# Shaping a nanobody against a PPC domain-containing protein

The starting design is a 121-residue nanobody set against a PPC domain-containing protein from Archangium lansinium, on a surface of strands and loops rich in acidic residues.

Target sequence, possibly one domain of the protein: MPSSASWGNTVTLVTGVDGWDDDVTHPFLLNGAALVDLSENVGLKIAVPEGATKLTVTTQGPTGTSRDPGDVDLYILNLKPPSTTKYTCKSEYVGIKQVCTITNPPPGSWYIQTYLTSGTYDVKATYE

Starting binder: QVQLVESGGGLVQAGGSLRLSCAASGFTYERPLMAWYRQAPGKEREWVAAIKVSNGNTRYADSVKGRFTISRDNAKNTVYLQMNSLKPEDTAVYYCNVIVSLYGNGQRQYWGQGTQVTVSA

Backbone model:
Amino acid sequence: MPSSASWGNTVTLVTGVDGWDDDVTHPFLLNGAALVDLSENVGLKIAVPEGATKLTVTTQGPTGTSRDPGDVDLYILNLKPPSTTKYTCKSEYVGIKQVCTITNPPPGSWYIQTYLTSGTYDVKATYE
Amino acid sequence: QVQLVESGGGLVQAGGSLRLSCAASGFTYERPLMAWYRQAPGKEREWVAAIKVSNGNTRYADSVKGRFTISRDNAKNTVYLQMNSLKPEDTAVYYCNVIVSLYGNGQRQYWGQGTQVTVSA
């Protein structure tokens, strides 16, 4: 994560304009962008260029006191939407914070799917 | 319909142990998160421990880590809270809780009636 960044950044989702595909049901996150304060499942994607050495997808909640642990699951898959049985990486710990890290990710669209059981969360995707 | 019935509460001396049980029925939803909460007199209800039914992953509040263990019997719809090294500050009514999501169509919470745990000095 950038040293000065917070998870409170808001970003406009981009759909159908990146030249990789135009699946409007899975909007693109720009590199390093976050979608914040989510209260439902989301499907998203990030266009990873040739030569990227690392893709990191993270869910995380706002900081502060909470009486509930929250629970969101994270799944990612290259080139198509993931499911609970088809994924490159999943993260299903109890809580809001989940991380998927892919070393030397293949290029193309990486699909991101969350399943929210409790609470609210942010999702962020970054390649380098 | 989801029903949750807690048992196993009681009076115990500090340093002692209790095991709470929560019998659950009516689970037809995906991805239930089952949890224990507690509420001491004059305080807000606080989360204690949670377990994901689908994979057994657990998490604990800092105040109980290392002392309490949440578990589930795979053959039963029963969740347990093993409470060891009990302290007077663990005195509370303990509630079983389940949260389910209906495909992002809202979250549903269900609560048991609670079981009293009293830890004497």

All structures and outcomes here are computed rather than measured, with binding judged from predicted complexes. Numbering is sequential along each chain and follows no antibody scheme.

Binder R31 in CDR1 forms salt bridges with target D73 and E92, and binder K52 in CDR2 with target D71 and D73. Binder L33 and R59 rest against target V94, while the binder's framework residues Y37, E44, R45 and W47 meet the target loop from R67 to P69. In CDR3, binder I99, S101 and Q107 lie along target L116 to G119.

Each mutant is made from the baseline, the best design so far, which is initially the starting design. Substitutions always refer to the binder.

## The CDR loops and the target strand around T117

Problem: Is the S101A mutant going to bind the target better or worse?

Solution: Worse, in the prediction. This CDR3 serine hydrogen-bonds to the backbone of target L116, and the mutant cannot be placed reliably. Alanine has no hydroxyl, so losing that bond is a plausible cause.

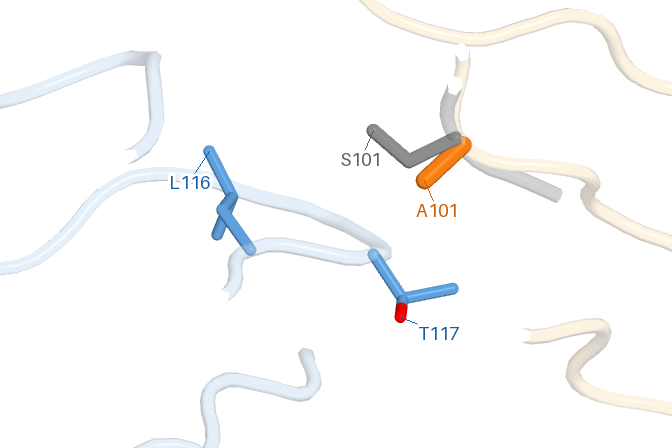
S101A beside target L116 and T117, with the old side chain gray, the new one orange and target residues blue. These views use one predicted model apiece and draw its polar contacts as dashes; the text counts only contacts that most of the models share.

Problem: What does G104M do to affinity for the target?

Solution: It leaves predicted affinity about the same, so the baseline stays. This CDR3 glycine grazes target E40 and N41, and methionine only brushes N41, apparently finding nowhere to bury itself. Elsewhere, binder N57 shifts from target E92 to Y93, and binder Q107 loses target S118 and G119.

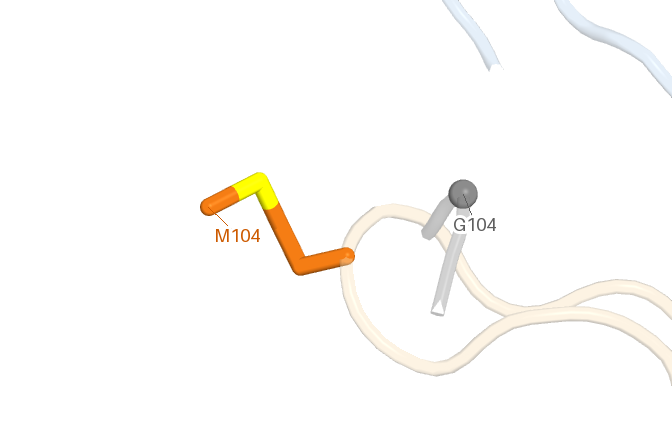
G104M, with the old binder laid onto the new pose and no target residue near enough to draw.

Problem: Does A50P+K52R+S101Y make a better or a worse binder?

Solution: A far worse one, as modelled, with no dependable pose. In the baseline, binder A50 skims target P69 and V94, binder K52 pairs with the target aspartates, and binder S101 bonds to target L116. Proline restricts the backbone, while arginine and tyrosine need more room, but their effects cannot be separated.

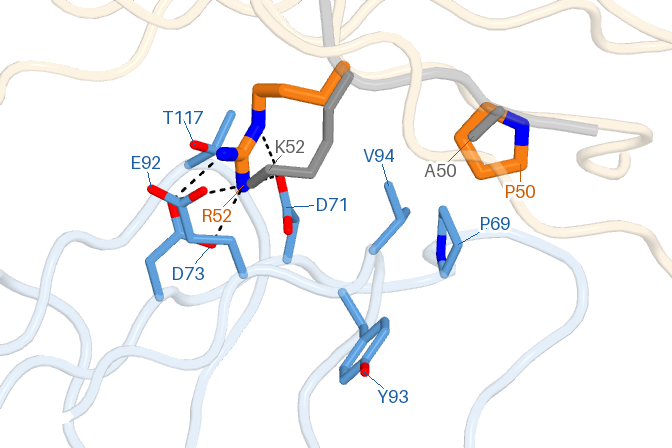
K52R and A50P among target P69, D71, D73, E92, Y93, V94 and T117.

Problem: What is the effect of P32I on binding?

Solution: Positive, by prediction, and P32I enters the baseline. The CDR1 proline makes no lasting contact, and isoleucine only just reaches target T117. Binder N55 takes over from N57 in bonding to the backbone of target E92, while N57 settles against target Y93. Removing a rigid proline may let the loops sit more comfortably.

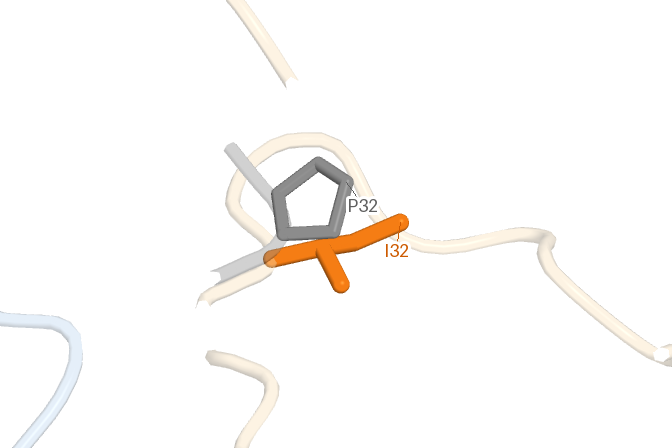
P32I, with no target residue near enough to draw.

Problem: How does Q107R alter the interaction with the target?

Solution: The predicted interaction is essentially unaltered, and glutamine stays. In CDR3, it lies along target L116 to S118 and bonds to the backbone of G119. Arginine keeps target L116 and T117 but bonds to the backbone of S39 instead. This looks like an even trade, despite added packing by binder W47 and A50.

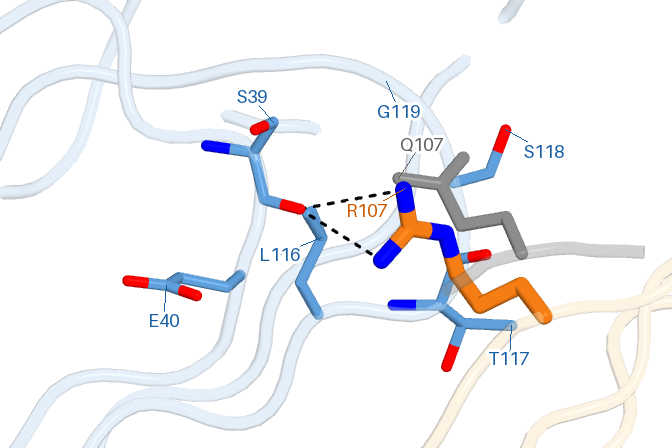
Q107R with target S39, E40 and L116 to G119.

## The acidic patch and its flanks

Problem: Is the L33I+N57L+I99V mutant going to bind better or worse?

Solution: Far worse, by prediction, and no convincing complex emerges. Binder L33 had rested on target D71 and V94, binder N57 on Y93 and V94, and binder I99 on T117 and S118. Leucine cannot reproduce asparagine's hydrogen bond to the target V94 backbone, and the other substitutions reshape the packing, so any of them could contribute.

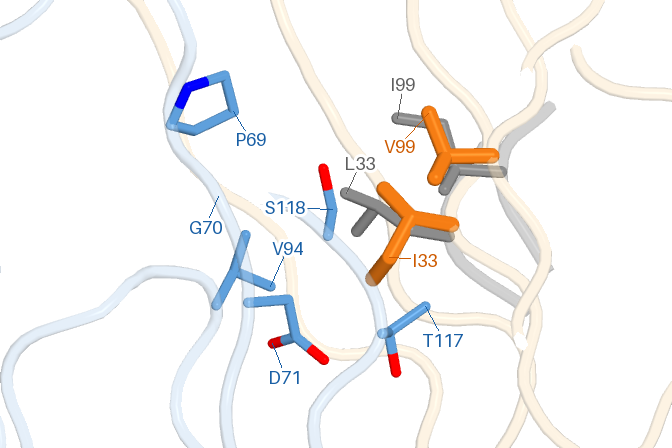
L33I and I99V with target P69, G70, D71, V94, T117 and S118.

Problem: What does K52N do to affinity?

Solution: It greatly reduces predicted affinity. The lysine forms salt bridges with target D71 and D73, bonds to the backbone of E92 and leans on V94. The mutant has no trustworthy pose, probably because short, neutral asparagine cannot balance the clustered negative charge.

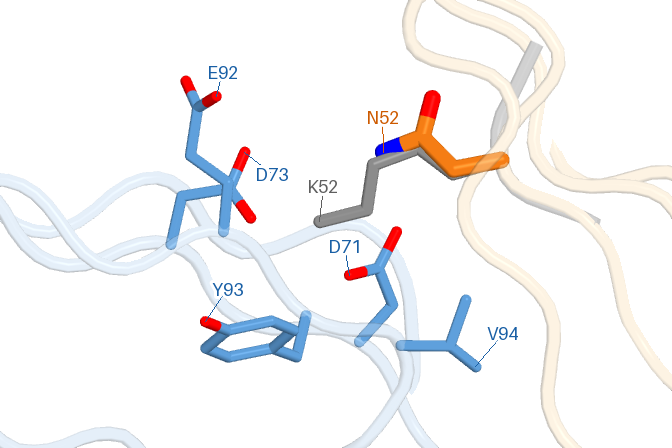
K52N laid onto the earlier design's pose, with target D71, D73 and E92 to V94.

Problem: Does S101T make a better or a worse binder?

Solution: A worse one, as computed. Serine's hydrogen bond to the backbone of target L116 gives way to packing against T117. Threonine retains a hydroxyl, but its methyl group may turn it away. New bonds from binder R59 and Q107 to the target backbone do not appear to compensate.

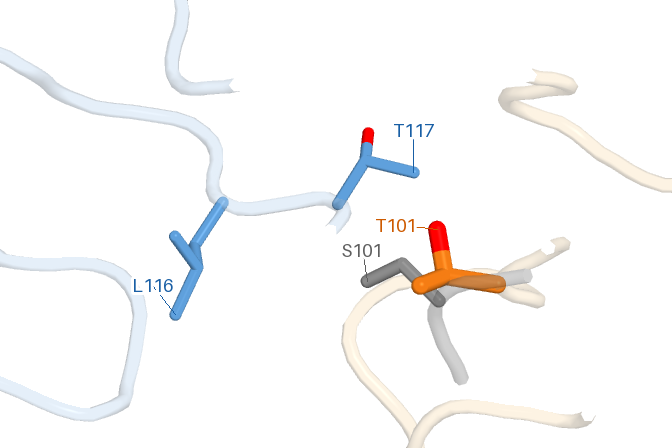
S101T beside target L116 and T117.

Problem: What is the effect of R59I+G104V+N105Q on binding?

Solution: Negative, in the model. Isoleucine preserves the CDR2 arginine's contact with target V94, but the new CDR3 residues lose the faint contacts with target E40 and N41. Binder W47 gains contacts with target T65, S66 and D68. These shifts neither explain the decline clearly nor single out a substitution.

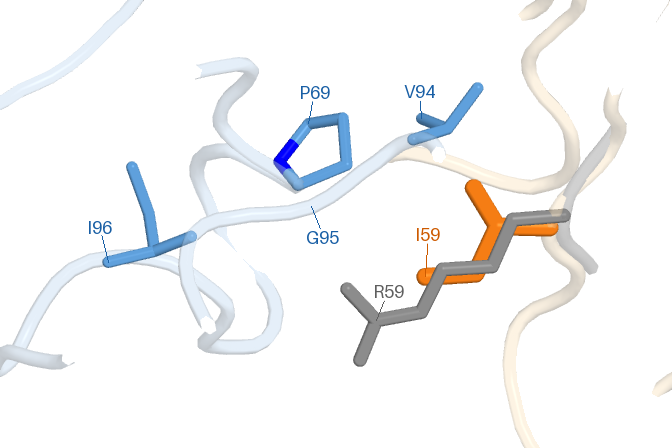
R59I with target P69, V94, G95 and I96.

Problem: How does I99A alter the interaction?

Solution: The predicted interaction is enhanced, and I99A joins P32I in the baseline. Isoleucine presses on target T117 and S118, which alanine scarcely reaches. Meanwhile, binder K52 gains a hydrogen bond to the backbone of target Y93, and binder Q107 to that of target S39. Less bulk may let these polar groups settle into place.

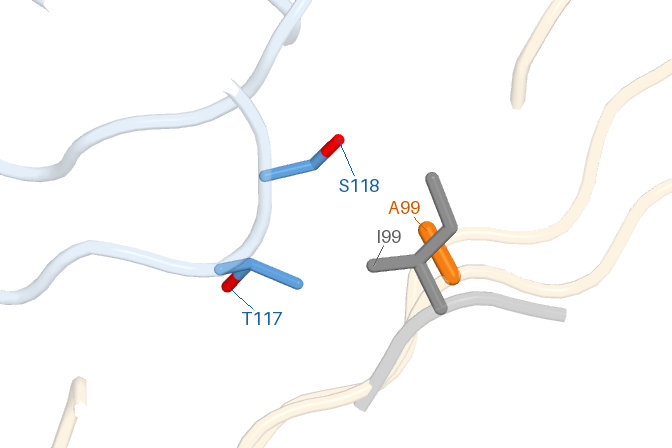
I99A beside target T117 and S118.

## The target's S39 loop and its aspartates

Problem: Is the Q107L mutant going to bind better or worse?

Solution: Far worse, according to the prediction. Glutamine now bonds to the backbones of target S39 and G119 while lying along L116 to S118. Leucine is similar in size, but its side chain cannot form hydrogen bonds, which may be why the mutant finds no reliable placement.

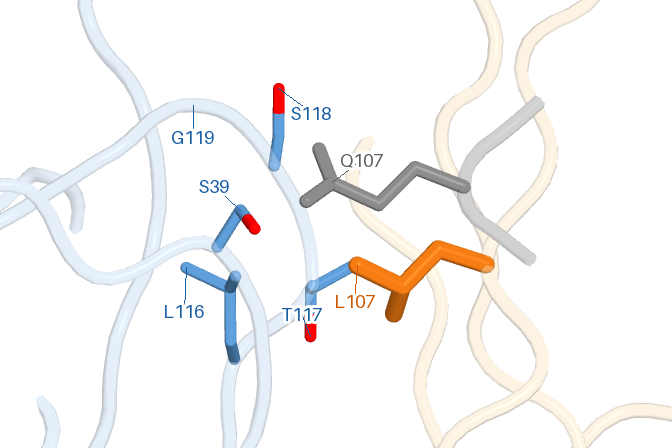
Q107L with target S39 and L116 to G119.

Problem: What does K52N do to affinity now that the baseline carries I99A?

Solution: It again reduces predicted affinity sharply and leaves the pose uncertain. Here the lysine pairs with target D71 and D73 and bonds to the backbones of E92 and Y93. The gain from I99A apparently cannot cover for its absence.

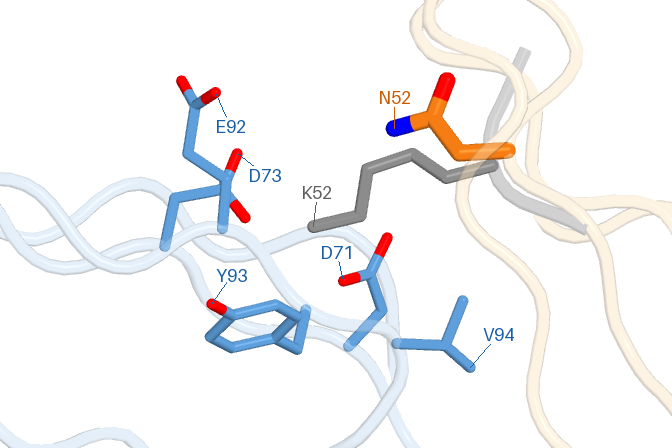
K52N overlaid on the earlier design's pose, near target D71, D73 and E92 to V94.

Problem: Does V100S make a better or a worse binder?

Solution: Neither; predicted binding stays comparable, and the baseline is unchanged. Both side chains merely graze target T117 from CDR3, which may explain why swapping a nonpolar group for a polar one matters little. Binder N57 regains its bond to the backbone of target E92 without evident benefit.

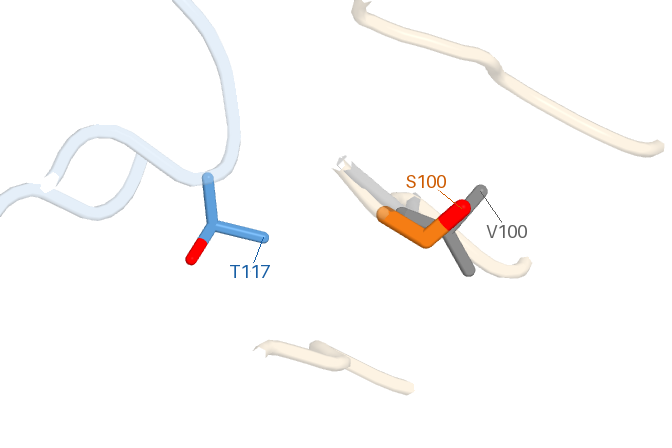
V100S beside target T117.

Problem: What is the effect of V100I+N105G+Q107R on binding?

Solution: Positive, as predicted, and all three substitutions enter the baseline. Binder I100 still only brushes target T117, and binder G105 gives up a faint contact with target E40. The arginine keeps target S39, L116 and T117, releases S118 and G119, and adds a salt bridge with E40.

That charge pair is a tempting explanation, but Q107R alone was neutral on an earlier baseline and lacked the bridge, so it cannot take sole credit. Binder K52 loses its bond to target Y93, and binder S101 its bond to target L116, suggesting that both bonds are dispensable in this setting.

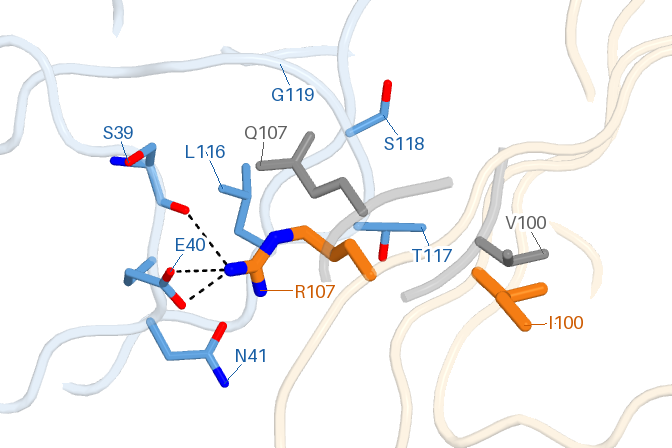
Q107R and V100I with target S39 to N41 and L116 to G119.

Problem: How does R107V alter the interaction?

Solution: The modelled interaction is diminished. Valine still touches target L116 and T117 but loses the hydrogen bond to S39 and the salt bridge with E40. Binder N57 also slips from target Y93 and V94 toward E92. Together with Q107L, this suggests that nonpolar packing alone is insufficient here.

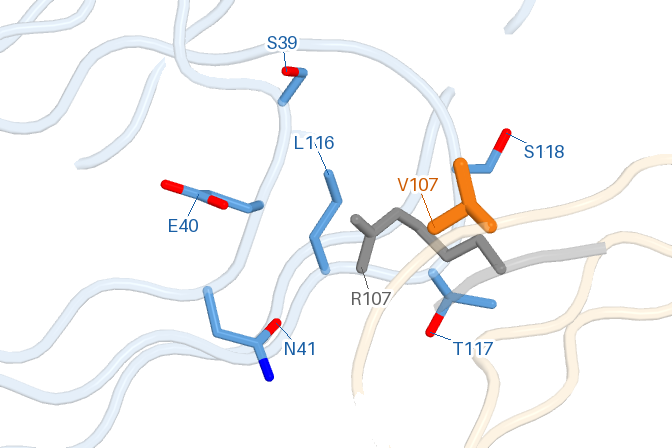
R107V with target S39 to N41 and L116 to S118.

## Around target D73 and V94

Problem: Is the K52I mutant going to bind better or worse?

Solution: Far worse, as computed, with no credible pose. Isoleucine might mimic lysine's packing against target E92 and V94, but it cannot form the salt bridges with D71 and D73. As with asparagine, the loss of charge and reach is the likely cause.

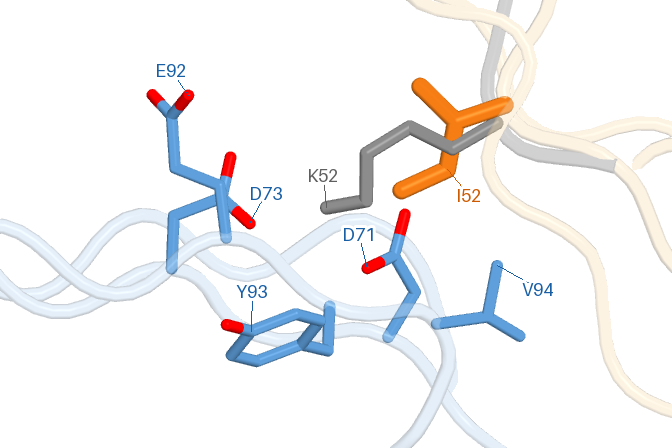
K52I laid onto the earlier design's pose, with target D71, D73 and E92 to V94.

Problem: What does R31K do to affinity?

Solution: It reduces predicted affinity. Arginine pairs with target D73 and rests on Y115. Lysine keeps both and adds a salt bridge with target E92 and a hydrogen bond to Y75, so the contacts do not explain the decline. Arginine's flat guanidinium group may simply fit better beside the aromatic ring.

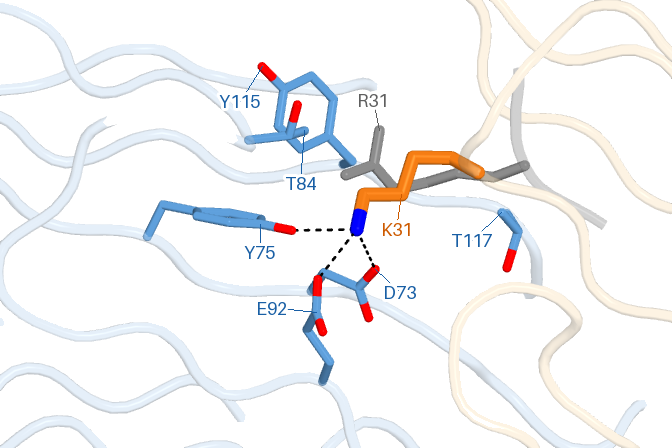
R31K with target D73, Y75, T84, E92, Y115 and T117.

Problem: Does A50I make a better or a worse binder?

Solution: A worse one, in the prediction. This CDR2 alanine skims target P69 and V94, and isoleucine presses against both. Although binder W47 and K52 gain bonds to the target backbone, binder L33 loses its packing on target V94, and K52 its packing on target E92. The added bulk may displace its neighbours.

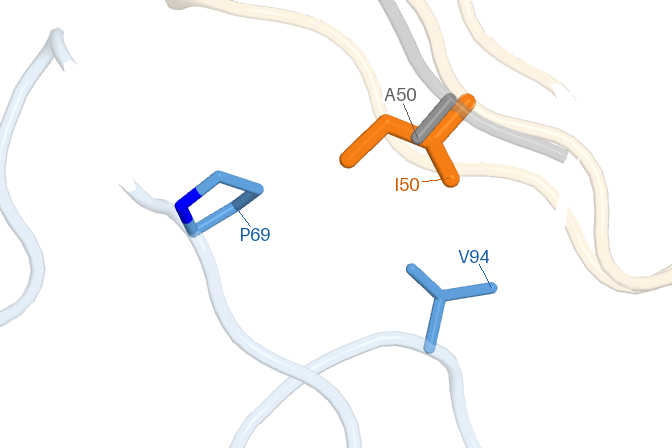
A50I beside target P69 and V94.

## The whole interface

The best design is P32I+I99A+V100I+N105G+Q107R. It is predicted to bind far better than the starting design, and its interface is modelled with confidence.

Final binder: QVQLVESGGGLVQAGGSLRLSCAASGFTYERILMAWYRQAPGKEREWVAAIKVSNGNTRYADSVKGRFTISRDNAKNTVYLQMNSLKPEDTAVYYCNVAISLYGGGRRQYWGQGTQVTVSA

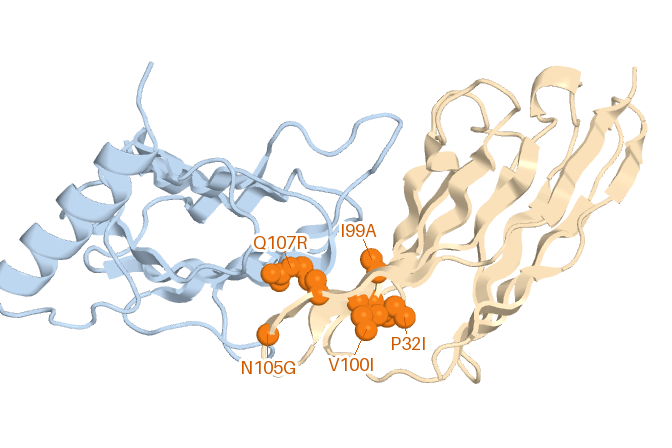
The whole final complex, with the target pale blue, the binder pale orange and side chains that differ from the start as orange spheres.

The predictions favor positive side chains facing this target's acids: lysine at binder position 52 for target D71 and D73, and arginine at 31 for target D73 and Y115. At binder 107 they favor a long hydrogen-bond donor, which in the best design is an arginine reaching target S39 and E40.

Around these anchors, binder L33, N57 and R59 cover target V94, and binder N55 bonds to the backbone of target E92. In the framework, acidic E44 pairs with target R67 and aromatic W47 lies along the same loop. None of these supporting positions is tested alone.

The predictions also favor alanine over isoleucine at binder 50 and 99, isoleucine over proline at 32, and serine over alanine or threonine at 101. They argue against neutral residues at 52, purely nonpolar ones at 107, lysine at 31, and adding bulk merely to gain contacts.